Engineer: The target is a phosphatidylethanolamine-binding protein from Bdelloidea: MINEISSDVSYLINQINEIINNKNILEIIYEDEKINGNNCLTKEQTQQKPTIKMSQHYQNNKYLTLIMIDPDAPSSDQPITGPFIHWMLTNFQENNEIDGLSICPYMGPGPRPGTGRHRYIFLLYESTEQIKEEKTFNDIPQRRKFPLMKFVSDNNLQLLDVTLFTVDAC

The starting design is a 64-residue minibinder: GPLSAYNMTEEEYKEYYENLFKDYKKRLAPKGMSIDEIFDLMLEDLSDDEKAVKFLKEKRKELQ

Structure prediction before any mutation:
Amino acid sequence: MINEISSDVSYLINQINEIINNKNILEIIYEDEKINGNNCLTKEQTQQKPTIKMSQHYQNNKYLTLIMIDPDAPSSDQPITGPFIHWMLTNFQENNEIDGLSICPYMGPGPRPGTGRHRYIFLLYESTEQIKEEKTFNDIPQRRKFPLMKFVSDNNLQLLDVTLFTVDAC
Amino acid sequence: GPLSAYNMTEEEYKEYYENLFKDYKKRLAPKGMSIDEIFDLMLEDLSDDEKAVKFLKEKRKELQ
Repeated sequence: MINEISSDVSYLINQINEIINNKNILEIIYEDEKINGNNCLTKEQTQQKPTIKMSQHYQNNKYLTLIMIDPDAPSSDQPITGPFIHWMLTNFQENNEIDGLSICPYMGPGPRPGTGRHRYIFLLYESTEQIKEEKTFNDIPQRRKFPLMKFVSDNNLQLLDVTLFTVDAC
Repeated sequence: GPLSAYNMTEEEYKEYYENLFKDYKKRLAPKGMSIDEIFDLMLEDLSDDEKAVKFLKEKRKELQ
């Protein structure tokens, strides 16, 4: 009798199941650990933003957008405030070390104890035109229930790659 | 910084928390949770959000 899954969360689950690491375009590295979809990391390991690298085989002059998001907020059992956006980096292009425009500055995982396993999903998009949005947001209420499908649609973003890690919030 | 920042007003925060409370009720009341249990859960879930905690405590008083 209760619809528990938002369309944005369903979209994220589908993307994970269909694409994760399948394209090998996006590399995410925390300190010396490369993310492969099976990593379980700690809050301490992820407090600083990761290194982003694009595969040598990616040779495209399109604009890139990276979104880091947690659909399991505030808990995996009751993800009422999900998806929670942890990072949005827009309008960057290929290189091994990228410093794009942080529309939503990196906020490391900080799941509350007792809320279960949280998935921190990185979604890499491309677009032929720059994203025009220039307003940043950093406040916790603004990160909740991020309208991912609308943002992707409004900006004509095409998904290139997906990866993730988990944090167990004991 | 080089990008314009969006900052919510106090009235926008209040409306946001009202809507979030409505969302919690919509999702959890059909599962048999009382209003008091919903407040308890929200206070735990949003404990890192000082404005949320203040809103919830005030809202709880209003409804008593």

Where does it sit?

Analyst: Its opening loop pairs backbones with target Thr136, its first helix covers target Pro141 and Ile80, and its acidic residues meet target Arg112, Arg144 and Lys145. All structures and binding outcomes here are computed, not measured.

Engineer: Binder Ser4 and Tyr6 hydrogen-bond to target Thr136, Tyr6 also touches target Gln142, and binder Asp48 grazes target Ile140. If we make S4Q+Y6N+D48V, do we lose affinity?

Analyst: Yes, predicted affinity falls, and no reliable pose emerges. Losing the tyrosine ring may loosen the loop.

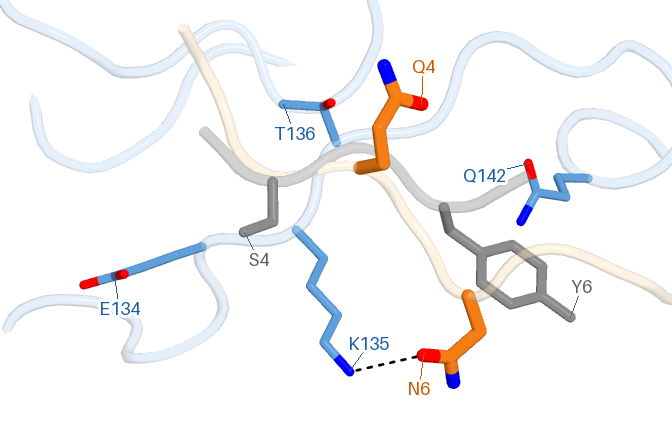
Y6N and S4Q near target Thr136 and Gln142, with old side chains gray, new ones orange and target residues blue. Only one of the repeated predictions is pictured each time, with dashes for its possible hydrogen bonds; some don't hold up in repeat predictions, and the text doesn't count them.

Engineer: Binder Tyr24 rests on target Ile80, binder Glu44 and Asp45 salt-bridge target Arg112, and binder Pro30 has no steady partner. Does Y24R+P30D+E44F+D45E bind better?

Analyst: No, far worse in the prediction, with no dependable placement. Arginine probably suits the hydrophobic isoleucine poorly, though any of the changes could contribute.

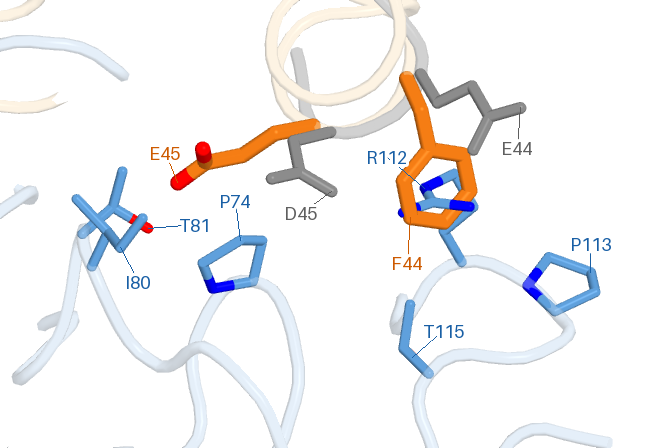
D45E and E44F near target Pro74 and Arg112.

Engineer: Binder Leu3 skims target Ile103, binder Tyr13 contacts target Asp139 and Pro141, and binder Asp45 meets target Pro74 and Arg112. Does L3F+Y13V+D45P bind less well than the working design?

Analyst: Yes, less well as modelled, and its position is uncertain. Proline removes a charge and may distort the second helix.

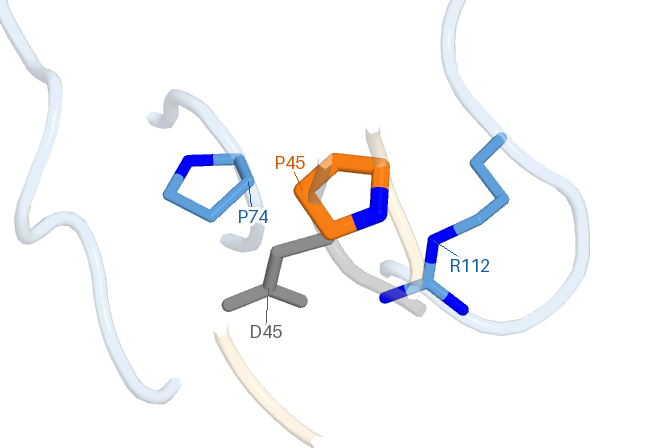
D45P beside target Pro74 and Arg112.

Engineer: Binder Ser4 bonds to target Thr136, which binder Ala5 brushes. Binder Arg27 salt-bridges target Glu4 and touches Ile80. What's the effect of S4N+A5H+R27V?

Analyst: Positive, by prediction, so this becomes the working design. Binder His5 hydrogen-bonds to target Thr136, and binder Val27 keeps the packing on target Ile80. These may outweigh the lost salt bridge and looser contacts at binder Asn4 and Met8.

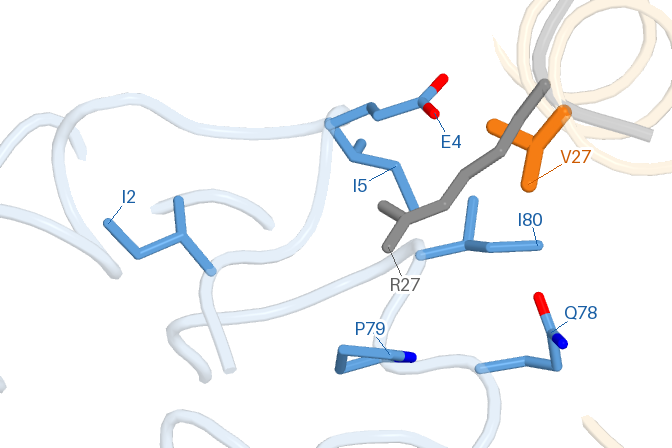
R27V near target Ile2, Glu4 and Ile80.

Engineer: Binder Asn4, Tyr13, Leu28 and Asp45 lie against target Thr136, Asp139, Ile80 and Arg112, respectively. Does N4R+Y13E+L28A+D45G improve binding, or is it a liability?

Analyst: It's a large predicted liability, leaving no trustworthy pose. The glutamate may repel target Asp139, while glycine cannot keep the salt bridge.

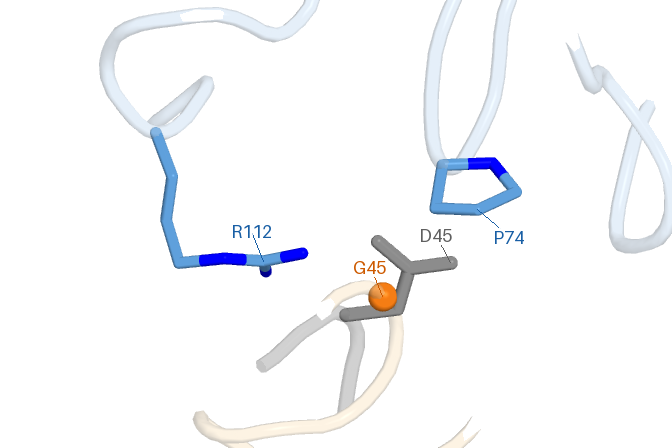
D45G beside target Pro74 and Arg112.

Engineer: Binder Tyr13 and Lys31 hydrogen-bond to target Asp139 and Gln78, respectively, and binder Tyr24 and Leu28 cover target Ile80. If we make Y13I+Y24M+L28F+K31Y, do we lose affinity?

Analyst: Yes, computed affinity falls sharply, and the docking is unresolved. The residues facing target Ile80 stay hydrophobic, so shape or lost hydrogen bonds may matter.

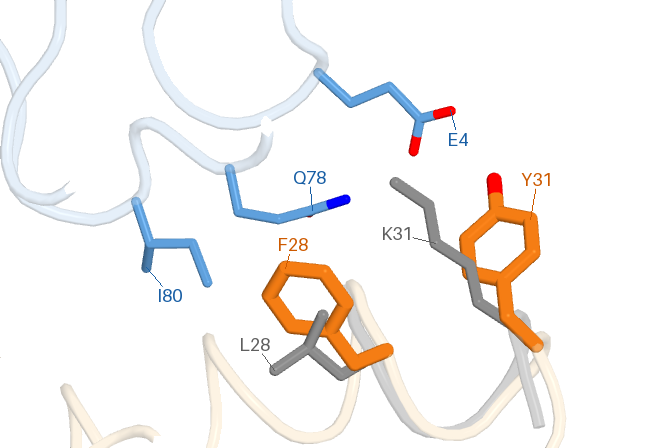
K31Y and L28F near target Gln78 and Ile80.

Engineer: Binder Asp23 pairs with target Lys145, binder Leu28 and Lys31 meet target Gln78, and binder Leu46 grazes target Arg144. Does D23I+L28Y+K31N+L46F bind better?

Analyst: No, it's predicted to be far worse, with no settled pose. A lost salt bridge and crowding by the rings are plausible causes.

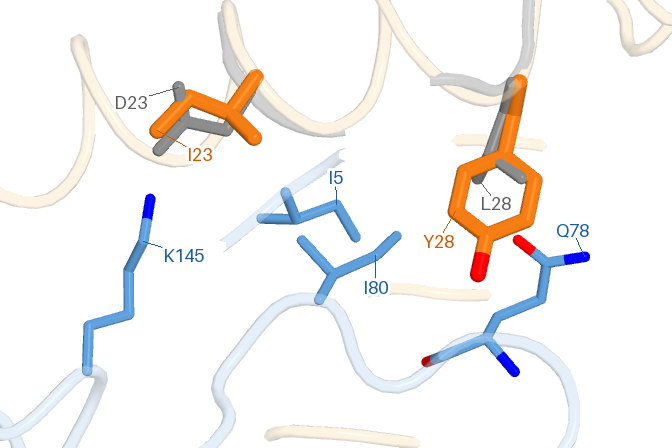
L28Y and D23I near target Gln78, Ile80 and Lys145.

Engineer: Binder Tyr16 hydrogen-bonds to target Pro141 and Arg144, and binder Glu44 salt-bridges target Arg112. Does Y16A+E44L bind less well than the working design?

Analyst: No, it's expected to bind far better, and both changes carry forward. Binder Ala16 still touches target Pro141, and binder Leu44 keeps the packing and backbone bond with target Arg112. Binder Met8 gains contacts with target Asp139 and Pro141, perhaps because removing the ring lets the loop settle. Neither change is isolated.

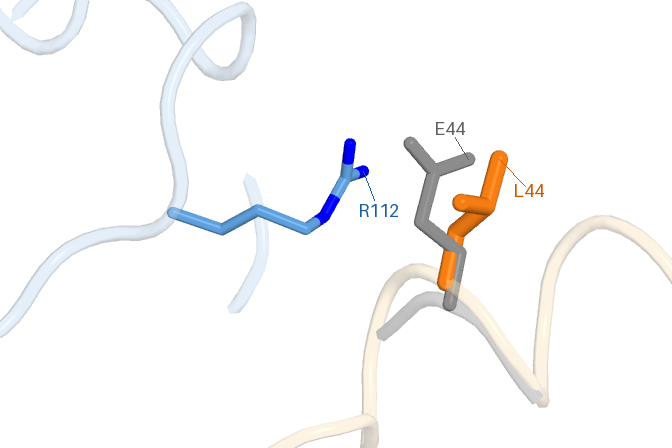
E44L beside target Arg112.

Engineer: Binder Tyr13 contacts target Asp139 and Pro141, while binder Asn19 and Lys59 lack steady partners. What does Y13R+N19D+K59L do to binding?

Analyst: Neutral, as modelled, so the working design stays. Binder Arg13 salt-bridges target Asp139 but loses the ring's packing, apparently an even trade.

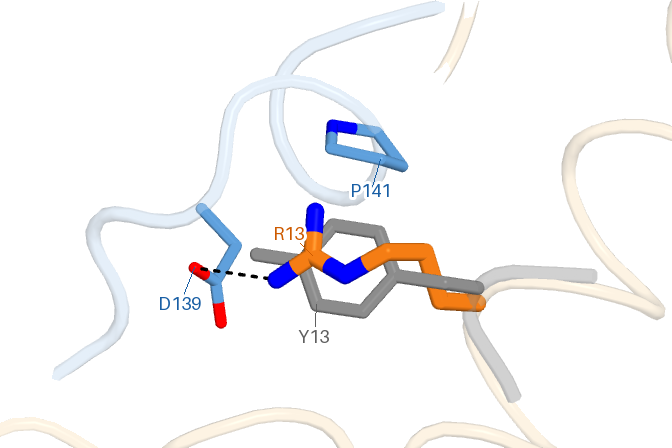
Y13R beside target Asp139 and Pro141.

Engineer: Binder Tyr6 and Met8 lean on target Gln142, binder Tyr24 on target Ile80, and binder Asp45 on target Pro74. Does Y6A+M8Q+Y24G+D45E improve binding, or is it a liability?

Analyst: It's a severe liability in the prediction, without a credible pose. Stripping hydrophobic side chains from separate patches probably leaves too little packing.

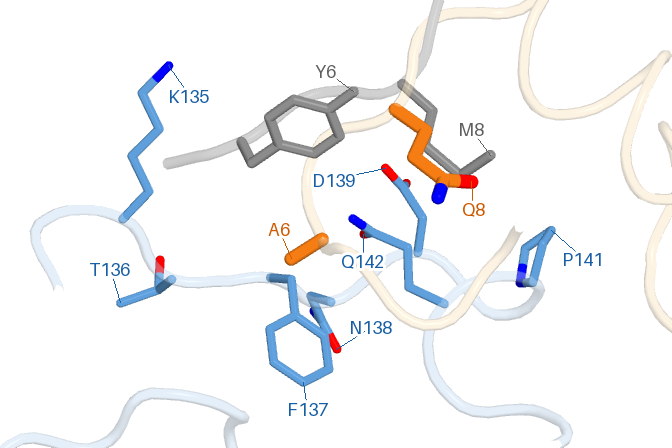
M8Q and Y6A near target Thr136, Pro141 and Gln142.

Engineer: Binder Tyr24 covers target Ile80, and binder Leu44 and Asp45 hold target Arg112. If we make Y24Q+L44A+D45S, do we lose affinity?

Analyst: Yes, predicted affinity drops steeply, and placement is unreliable. The smaller residues likely sacrifice both packing and charge pairing.

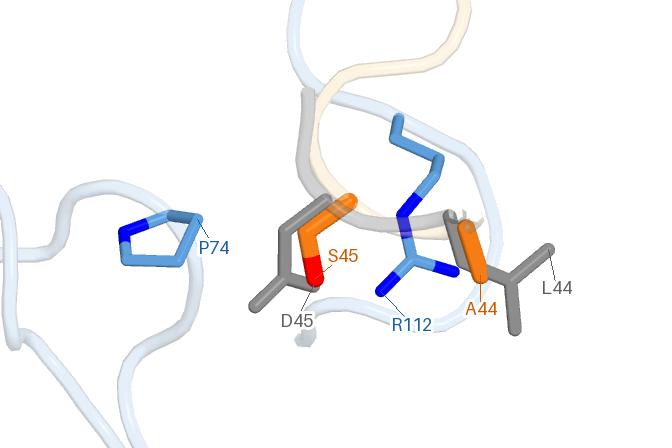
D45S and L44A near target Pro74 and Arg112.

Engineer: Binder Asn4 and Met8 bond to target Thr136 and Asp139, respectively. Binder Asp49 salt-bridges target Arg144, which binder Leu46 skims. Does N4R+M8R+L46F+D49G bind better?

Analyst: No, far worse by prediction, with no clear pose. Adding arginines while removing an acid may be unfavorable at a site with several basic residues.

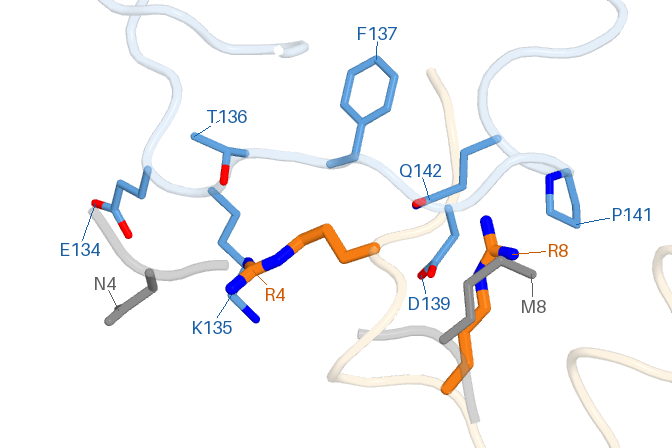
M8R and N4R near target Thr136, Asp139 and Pro141.

Engineer: Binder Met8, Asp23 and Leu44 contact target Pro141, Lys145 and Arg112, respectively, and binder Lys31 brushes target Gln78. Does M8H+D23E+K31S+L44E bind less well than the working design?

Analyst: Yes, much less well as computed, and the pose shifts. Binder His8 meets target Lys135 and Gln142, leaving Asp139 and Pro141, while binder Glu44 keeps only the backbone bond to target Arg112. Lost nonpolar packing may be responsible.

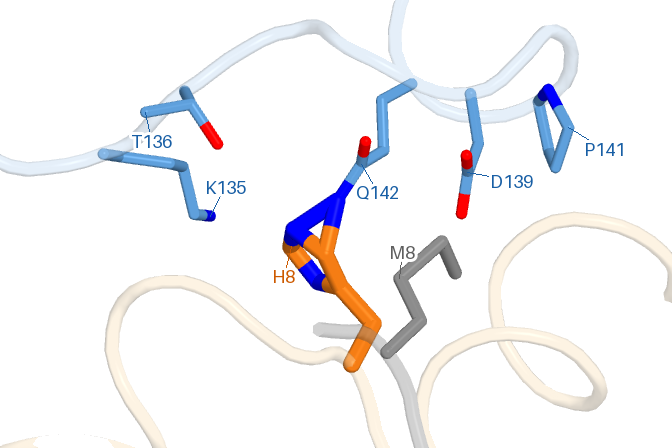
M8H near target Lys135, Pro141 and Gln142.

Engineer: Binder Pro2 has no stable contact, and binder Tyr13 hydrogen-bonds to target Asp139. What's the effect of P2N+Y13R?

Analyst: Neutral in the prediction, so neither change is kept. The arginine's salt bridge to target Asp139 again seems to offset the tyrosine's lost contacts.

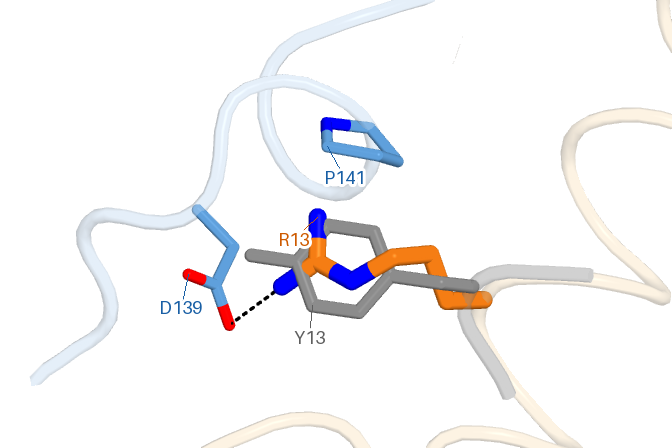
Y13R near target Asp139 and Pro141.

Engineer: Binder Asn7 grazes target Asp139, while binder Tyr17, Leu20 and Asp45 rest on target Pro141, Thr81 and Pro74, respectively. Does N7D+Y17W+L20H+D45V improve binding, or is it a liability?

Analyst: It's a predicted liability. The candidate docks differently, with binder His20 on target Met149 and binder Val45 on target Ile69 and Leu148. Losing the bridge to target Arg112 may release the original pose.

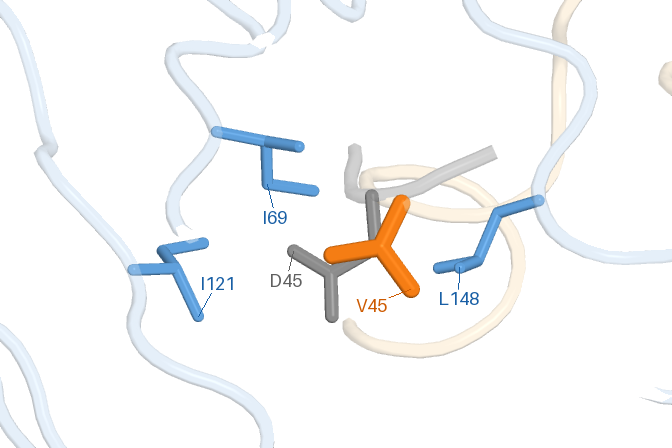
D45V with target Ile69, Ile121 and Leu148.

Engineer: Binder Asn4 bonds to target Thr136, and binder Asp23 to target Lys145. Binder Leu3 and Lys31 only skim the surface. If we make L3E+N4S+D23E+K31N, do we lose affinity?

Analyst: Yes, modelled affinity falls greatly. Binder Glu23 preserves the salt bridge, but the other new residues make no lasting contact, so a loosened opening loop is a likely cause.

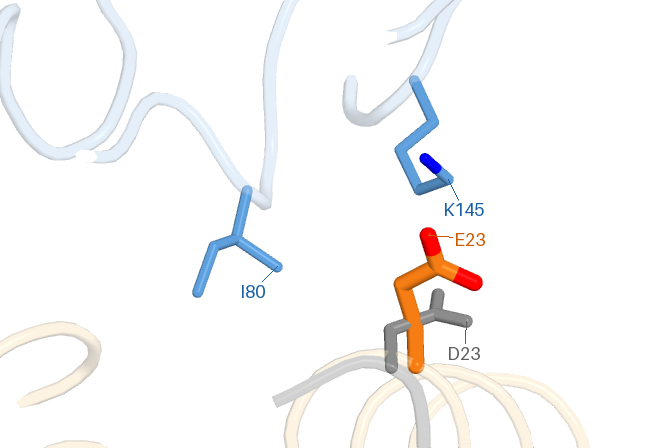
D23E near target Ile80 and Lys145.

Engineer: Binder Tyr13 contacts target Asp139 and Pro141, whereas binder Gly1, Asn19 and Leu41 have no steady target partners. Does G1S+Y13R+N19D+L41Q bind better?

Analyst: Yes, it's predicted to bind better, and all four changes are kept. Binder Arg13 salt-bridges target Asp139 and lies against Pro141, while binder Val27 reaches target Ile2. Earlier candidates with Y13R come out neutral, and the other new residues stay off the interface, so contacts don't fully explain the gain.

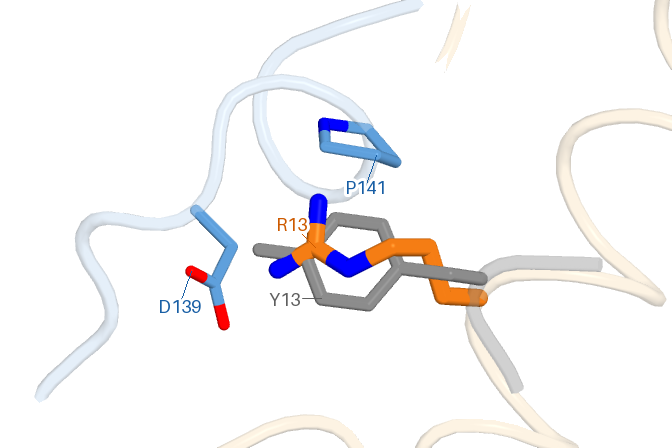
Y13R with target Asp139 and Pro141.

Engineer: Which design is best overall?

Analyst: That candidate, which has a confidently modelled interface and is predicted to bind far better than the start. It carries G1S+S4N+A5H+Y13R+Y16A+N19D+R27V+L41Q+E44L: SPLNHYNMTEEERKEAYEDLFKDYKKVLAPKGMSIDEIFDQMLLDLSDDEKAVKFLKEKRKELQ

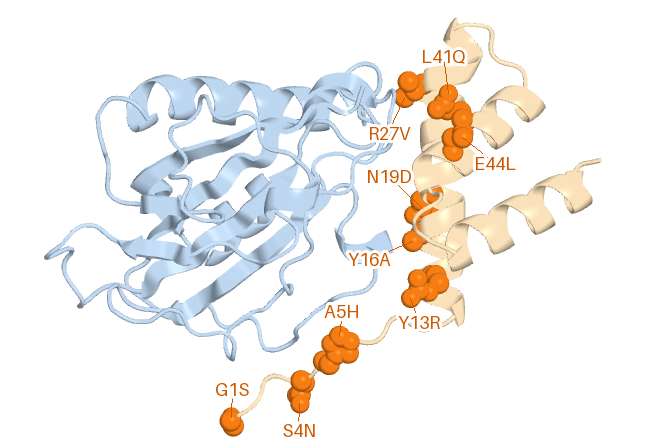
The whole final complex, with the target pale blue, the binder pale orange and side chains that differ from the start as orange spheres.

Engineer: What does this target want from a binder?

Analyst: The predictions favor a loop that pairs backbones with target Thr136 through binder Asn4 and Tyr6. They favor hydrophobic cover on target Pro141, from binder Met8 and Tyr17, and on target Ile80, from binder Tyr24, Val27 and Leu28. Binder Asp23, Asp45 and Asp49 supply acids for target Lys145, Arg112 and Arg144, respectively, while tyrosine or arginine at binder position 13 suits target Asp139. A small residue at binder position 16 together with leucine at 44 gives the largest predicted gain.

They disfavor polar replacements for binder Met8, disturbing the cluster around target Ile80, and replacing binder Asp45, even with glutamate. Because the changes always come in groups, each position's role remains an inference.